Target, a virulence factor domain-containing protein from the FCB group: MIGMAEQTTYQVLYWREIPAQIRVYANSRPKSYQLPERFQLKIDRIAMEEGLANTDAYLEQWRWTDKATREGEPEKVAQQLIEELSSD

Starting nanobody, numbered sequentially rather than by an antibody scheme: EVQLVESGGGQVETGGSLRLSCQASGSDFFTSVAAWFRQRPGKEREFVATILTIGNRITYGSSVKGRFTISRDNAKSTVYLQMNSLKPEDTAVYYCYALTDHGNSWGQGTQVTVSS

Backbone model:
């Protein structure tokens, strides 16, 4: 049995159901990766259409997922997560 | 559980400056979302400034733009509001808001009083 594979802790930043950023932890220090620009453009468009800019209602819809783990080194885990979230 | 604590408030003359700090107690927070709001006497809480590290986005309320600067220092887990050219209309309780890895948090507020 091989139990020595690296485990990476991560979180995903959402606005509502739209992902925007991935955070992975290396040596307990976060490193952030952006999703493709289209996701932020979608968030901006919705916020403008609903009159949410510069409101607490807009800000309070940002959320981090609970910390989770995935096998692999931090950079590769981040790339995998970006690919998975982007294929939706 | 994370608590946000504001500091740096006080009294200052018109035209003066103050620097507010907002720091998490109990654990590090490294947040992509932080903001300052204020509540002026007899008014509803209003937006002052936001800093989002996603896309390096900073936004100000129209009444403070050009006079206030929001910033943060990740090494100190601290968010700042530099307030310059203060006016009596800036008199308010200032609240820090941050998204931490434990959820949304508000500070208890710090009083800023700008005298004529």
């Amino acid at each position: 049995m091989i139990g020595m594979a690296e485990q990476t802790t991560y979180q995903v930043l959402y606005w509502r159901e739209i992902p925007a950023q991935i955070r992975v932890y290396a040596n307990s220090r976060p490193k952030s990766y952006q999703l493709p620009e289209r996701f932020q453009l979608k968030i901006d468009r919705i916020a403008m259409e609903e009159g949410l800019a510069n409101t607490d209602a807009y800000l309070e819809q940002w959320r981090w997922t609970d910390k989770a783990t995935r096998e692999g080194e931090p950079e590769k885990v981040a790339q995998q997560l970006i690919e998975e979230l982007s294929s939706d | 559980e994370v608590q946000l604590v504001e500091s740096g408030g006080g009294q200052v003359e018109t035209g003066g400056s103050l620097r507010l700090s907002c720091q998490a107690s109990g654990s590090d927070f490294f947040t992509s979302v932080a903001a300052w709001f204020r509540q002026r006497p007899g008014k509803e809480r209003e937006f002052v400034a936001t800093i989002l590290t996603i896309g390096n986005r900073i936004t100000y309320g129209s009444s403070v733009k050009g006079r206030f600067t929001i910033s943060r220092d990740n090494a100190k887990s601290t968010v700042y509001l530099q307030m310059n050219s203060l006016k009596p209309e800036d008199t308010a309780v200032y609240y820090c808001y941050a998204l931490t890895d434990h959820g949304n948090s508000w500070g208890q507020g710090t009083q800023v009083t700008v005298s004529s």

Nothing here was measured in a laboratory: the structures and all effects on binding are a model's predictions.

## Variant 1: L52V and L99H

Replacing the binder's L52 in CDR2 with valine and L99 in CDR3 with histidine is predicted to weaken binding greatly. In the starting design, L52 only grazes target Y58 and W62, while L99 lies against the target strand W62, R63 and W64. The model cannot place the variant reliably, so there are no new contacts to compare. A polar ring may suit those tryptophans less than leucine does, but either replacement could be responsible.

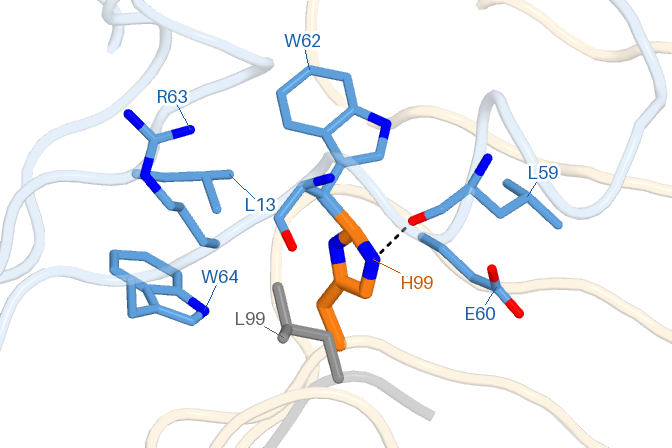
L99H near target W62, R63 and W64, with the old side chain in gray, the new one in orange and target residues in blue. The close-ups each come from a single predicted structure, whose polar contacts are dashed; the text counts only contacts that most of the models share.

## Variant 2: I54V and L99Y

With I54V in CDR2 and L99Y, the binder is much less likely to bind, by the model. Binder I54 rests against target L13, Q21 and W62, and valine offers that patch one carbon less. Tyrosine, meanwhile, needs more room than L99. Either could spoil the fit, but no dependable pose emerges to show how. The starting design remains the running best.

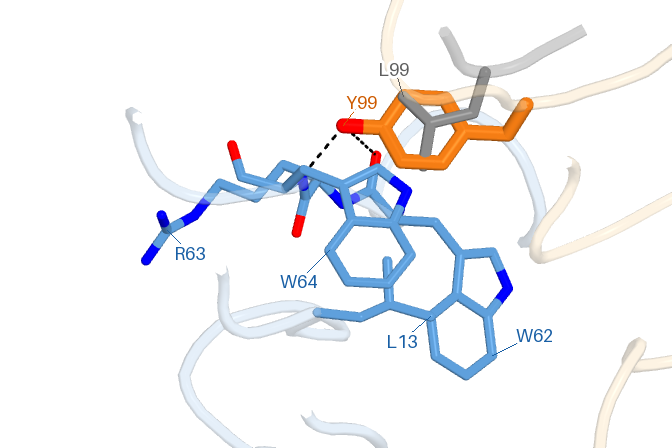
L99Y with target L13, W62, R63 and W64.

## Variant 3: F30E and S32Y

The CDR1 pair F30E and S32Y is computed to be strongly unfavorable. Binder F30 touches target P30 and hydrogen-bonds through its backbone to R23, while binder S32 hydrogen-bonds to target Q21. The variant trades a nonpolar ring for a charge and a small side chain for a bulky one. Its placement is too uncertain to tell which matters more.

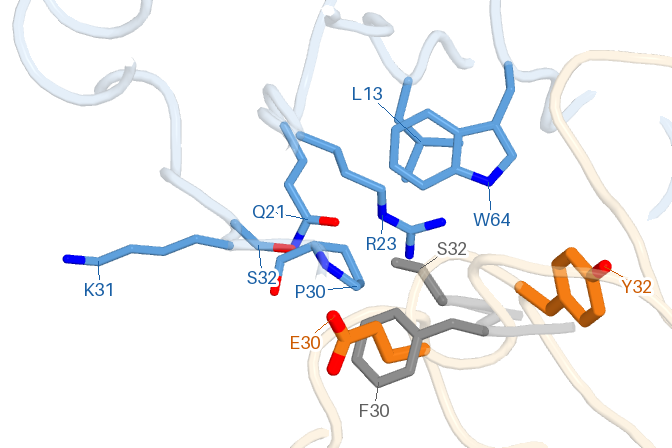
F30E and S32Y, laid onto the earlier design's pose, near target Q21, R23, P30 and W64.

## Variant 4: F30D and R57S

Combining F30D with R57S in CDR2 sharply reduces predicted binding. Aspartate gives up the nonpolar surface that binder F30 presents to target P30, and serine cannot reproduce the salt bridge from binder R57 to D44 on a target helix. Both are plausible costs, although the model finds no trustworthy complex in which to check them.

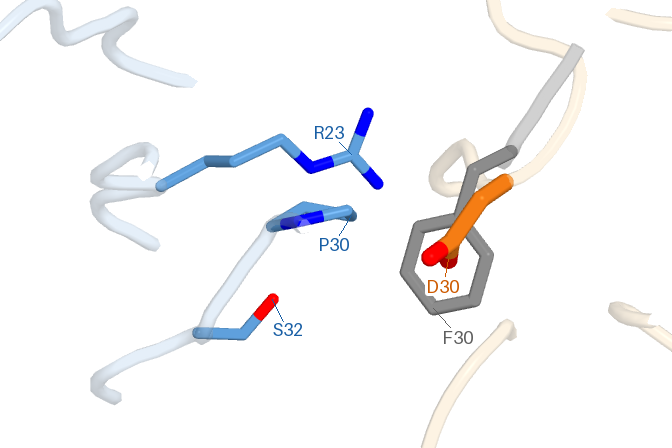
F30D, laid onto the earlier design's pose, beside target R23, P30 and S32.

## Variant 5: S32R and L52P

A binder carrying S32R and L52P is predicted to bind far worse, and its position on the target is unresolved. Arginine may be too long for the spot where binder S32 bonds to target Q21. Binder L52 has little contact to lose, but proline could distort the CDR2 backbone.

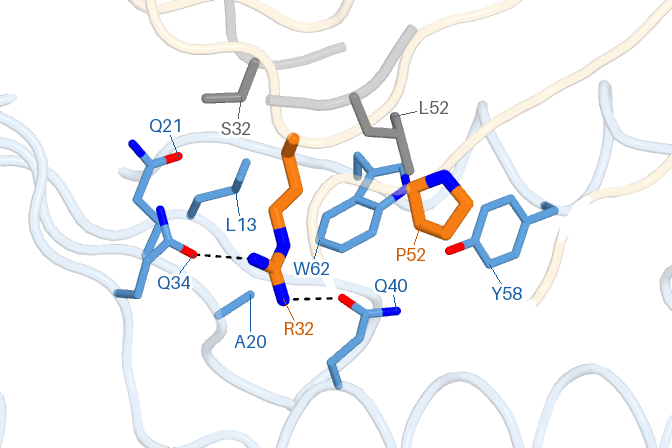
S32R and L52P with target L13, Q21, Y58 and W62.

## Variant 6: D101R and N104D

D101R and N104D, both in CDR3, are together computed to be highly unfavorable. Binder D101 only brushes target Q11 and W64, and binder N104 is similarly peripheral to target E60 and W62. Such light contacts do not explain the result, and no reliable pose is available. Repulsion between the new aspartate and E60 is one possibility.

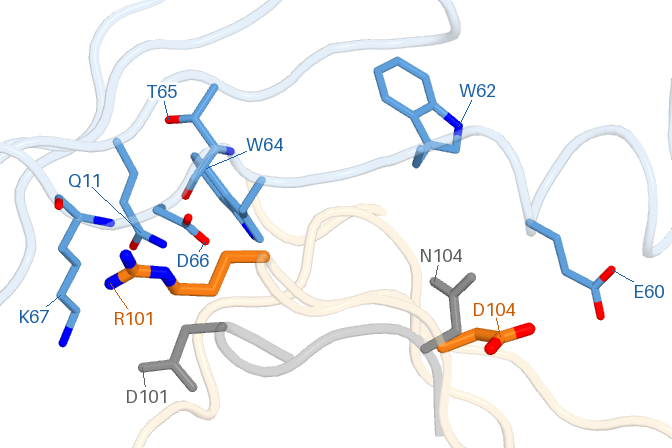
D101R and N104D, laid onto the earlier design's pose, near target Q11, E60, W62 and W64.

## Variant 7: G55L and N104S

With G55L in CDR2 and N104S, predicted binding is improved. Binder G55 hardly reaches target Q34, whereas leucine settles against Q40 on a helix. Binder S104 makes no consistent contact.

The interface also shifts elsewhere. Binder S32 switches its hydrogen bond from target Q21 to W64, the backbone of binder D101 bonds to target Q11, and framework W106 meets target D56. Binder F30 loses its backbone bond to R23. The added leucine surface is a likely contributor, though the replacements are not separated. Both carry forward in the new running best.

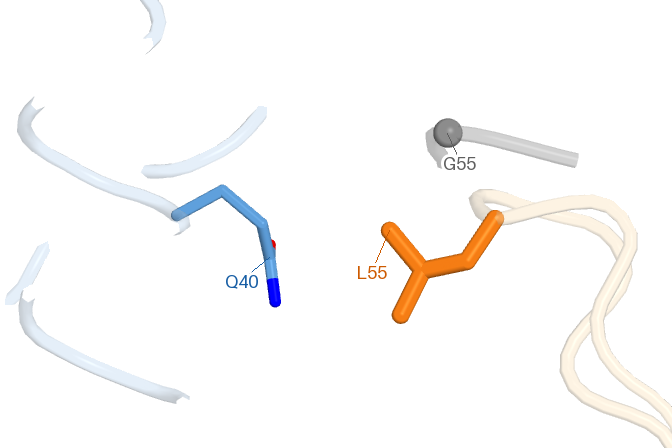
G55L beside target Q40.

## Variant 8: L99F

On its own, L99F is predicted to weaken binding severely. Leucine fits against target W62, R63 and W64, but with phenylalanine the model no longer settles on a pose. Since phenylalanine is also hydrophobic, shape is the likelier problem. A site that accepts a branched chain but not a rigid ring would also fit the earlier results with histidine and tyrosine.

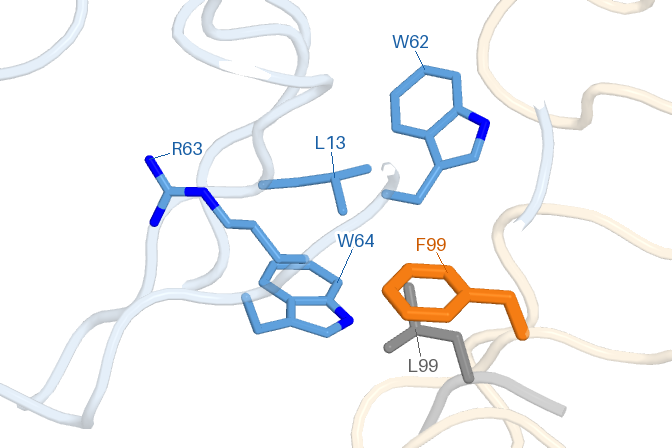
L99F with target L13, W62, R63 and W64.

## Variant 9: T53I and L55N

The CDR2 replacements T53I and L55N yield a variant predicted to bind worse than the running best. Binder position 53 makes no lasting target contact with either side chain. At binder position 55, leucine's close fit with target Q40 gives way to asparagine's faint touch on Q34 and Q40. This suggests that nonpolar bulk is useful there, although T53I might also disturb the loop.

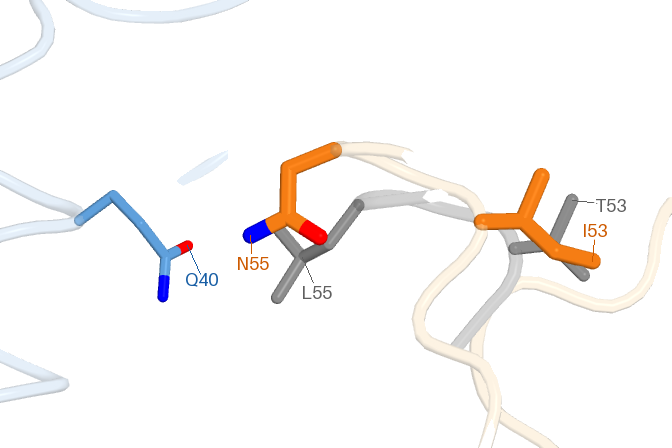
L55N and T53I, with target Q40.

## Variant 10: F30I

Predicted binding is essentially unchanged by F30I. In the running best, binder F30 only skims target R23, while isoleucine sits against both R23 and P30. Closer contact brings no evident benefit, so the position seems to tolerate either hydrophobic shape. F30 is kept.

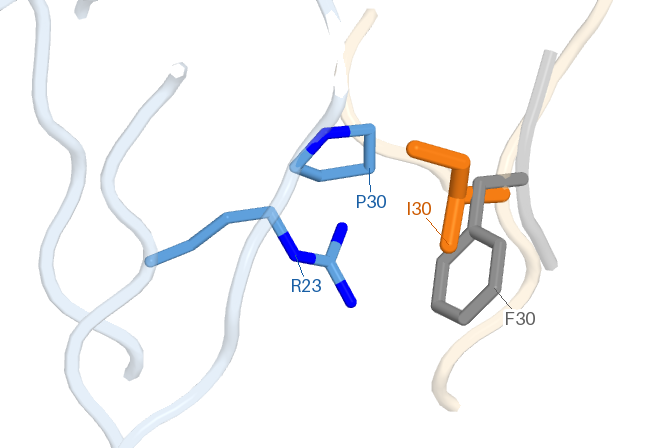
F30I beside target R23 and P30.

## Variant 11: I54H

The single replacement I54H is predicted to strengthen binding. Histidine keeps isoleucine's contacts with target L13 and W62, and the binder backbone at this position gains a hydrogen bond to target Q34. A flat ring with polar nitrogens plausibly suits a patch where hydrophobic residues adjoin glutamines. H54 joins the running best.

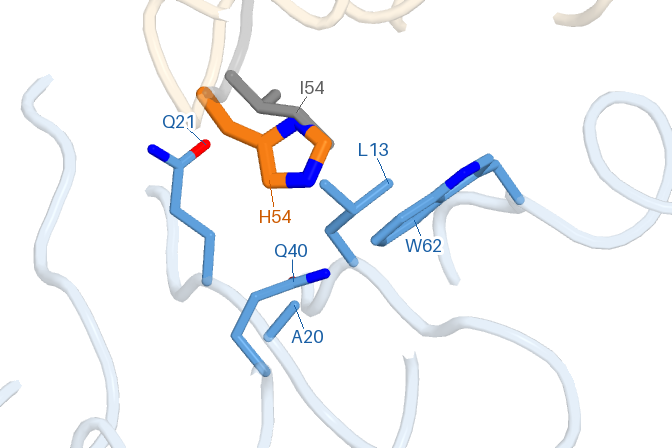
I54H among target L13, Q21, Q40 and W62.

## Variant 12: L55I and D101P

Adding L55I and D101P makes the binder more likely to bind, by the model. Isoleucine preserves the contact with target Q40. Proline gives up aspartate's hydrogen bond to target Y25 but retains the backbone bond to Q11 and nestles against R23 and W64.

Elsewhere, binder S32, L52 and H54 gain contact with target L13, W62 and Q21, respectively, while binder F30 loses contact with target P30. Proline may help by covering nonpolar surface and stiffening CDR3, but its share cannot be separated from that of L55I. This variant becomes the running best.

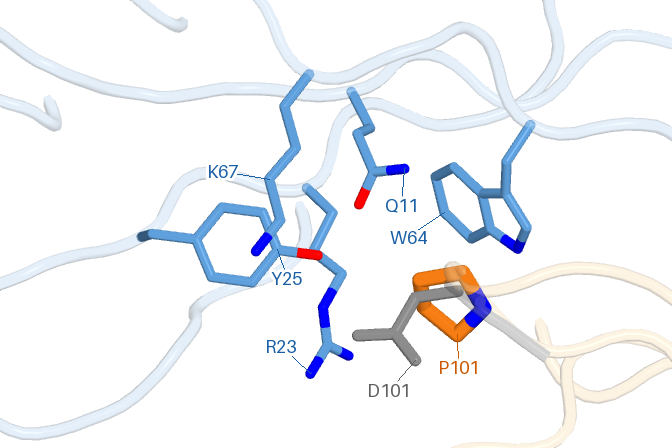
D101P with target Q11, R23, Y25 and W64.

## Variant 13: P101V

P101V leaves predicted binding about the same. Valine maintains the backbone bond to target Q11 and the contact with W64, but loses the one with R23. Proline's ring therefore appears dispensable, and a compact nonpolar side chain may be enough. P101 stays.

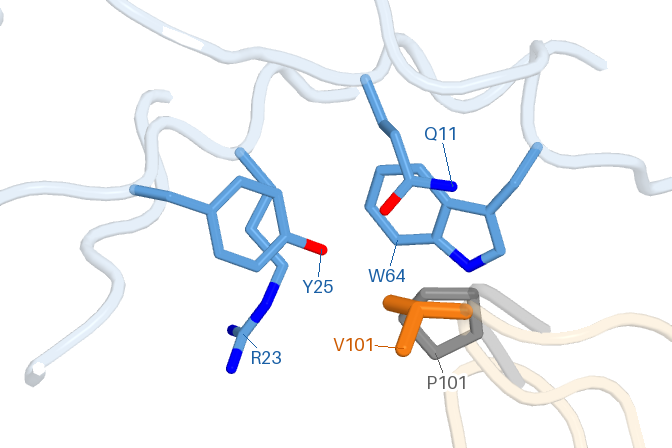
P101V with target Q11, R23, Y25 and W64.

## Variant 14: D28E and R57G

Together, D28E in CDR1 and R57G greatly reduce predicted binding. In the running best, binder D28 forms a salt bridge with target R23, as binder R57 does with target D44. Both dwindle to marginal contacts, and binder S32 and H54 lose their hold on target L13. Glutamate keeps the charge yet misses the bridge, suggesting that geometry matters, though the loss of R57 could itself have shifted the binder.

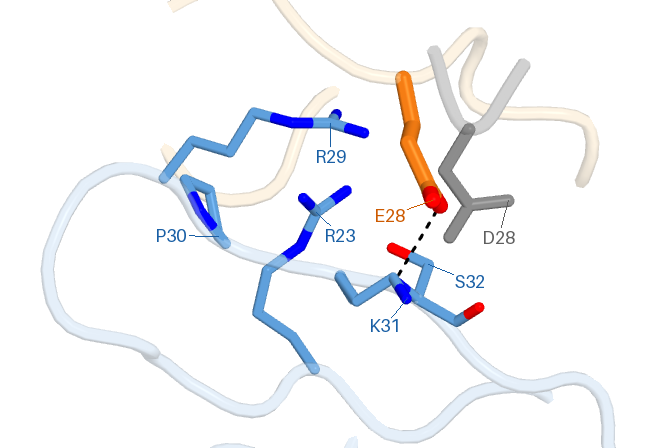
D28E near target R23 and P30, with the old binder laid onto the new pose.

## Variant 15: H54L

H54L is computed to be unfavorable. In the running best, binder H54 touches target L13, Q21 and W62 and hydrogen-bonds to Q40, with its backbone bonded to Q34. Leucine keeps only the W62 contact and the backbone bond, and binder S32 also slips off L13. Histidine's advantage thus probably lies in its shape and polar side chain, since the Q34 bond survives without it.

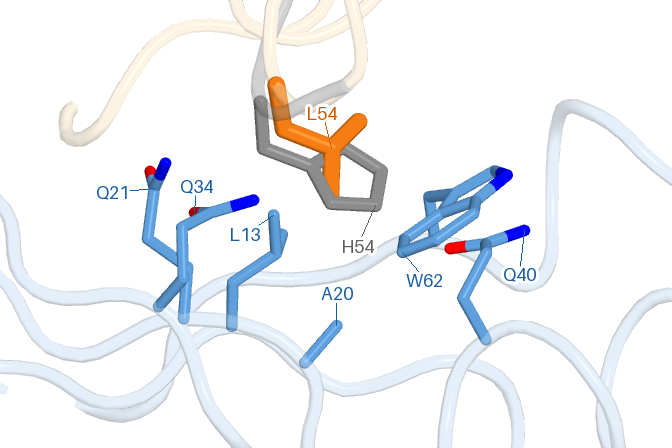
H54L among target L13, Q21, Q34, Q40 and W62.

## Variant 16: L52W

With L52W, the binder is predicted to bind worse. Tryptophan retains leucine's contacts with target Y58 and W62 and extends to L59. Binder Y97 gains a hydrogen bond to the backbone of L59, but binder T50 loses contact with that residue. The contacts do not clearly account for the decline; the large ring may crowd its neighbors. L52 is retained.

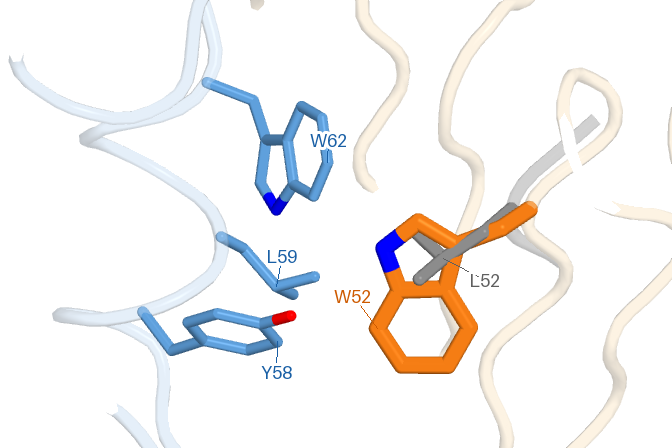
L52W against target Y58, L59 and W62.

## What the predictions favor

The overall best design is variant 12, which differs from the start by I54H, G55I, D101P and N104S. It is predicted to bind far better than the starting nanobody, with a confidently modelled interface.

Final sequence: EVQLVESGGGQVETGGSLRLSCQASGSDFFTSVAAWFRQRPGKEREFVATILTHINRITYGSSVKGRFTISRDNAKSTVYLQMNSLKPEDTAVYYCYALTPHGSSWGQGTQVTVSS

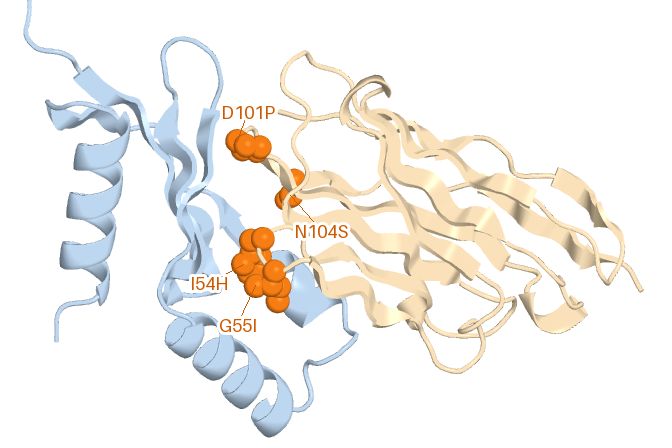
The final complex, with the target in pale blue, the binder in pale orange and side chains that differ from the start as orange spheres.

The predictions favor closely fitting, modestly sized side chains over the target's strand residues L13, W62 and W64. Binder V33, L52 and L99 cover W62, while binder S32 touches L13 and hydrogen-bonds to W64. Leucine is the preferred residue among those tried at binder positions 52 and 99. Binder position 101 accepts proline or valine against W64, and position 30 accepts phenylalanine or isoleucine near target R23.

Around target Q40, the model favors histidine at binder position 54, combining surface contact with hydrogen bonding, and leucine or isoleucine at 55. It also supports keeping the salt bridges from binder D28 to target R23 and from binder R57 to target D44. Binder F37, F47, T50, Y97 and W106 cover the target's loop and helix from N54 to E60, but were never varied, so their preferences are unknown.

The clearest replacements to avoid, each tested alone, are phenylalanine at binder position 99, tryptophan at 52 and leucine at 54. Acidic residues at 30, bulky residues at 32, asparagine at 55 and removal of R57 also look risky, but appear only in paired replacements. Added contact alone does not ensure better predicted binding to this target: shape and polarity also need to suit the site.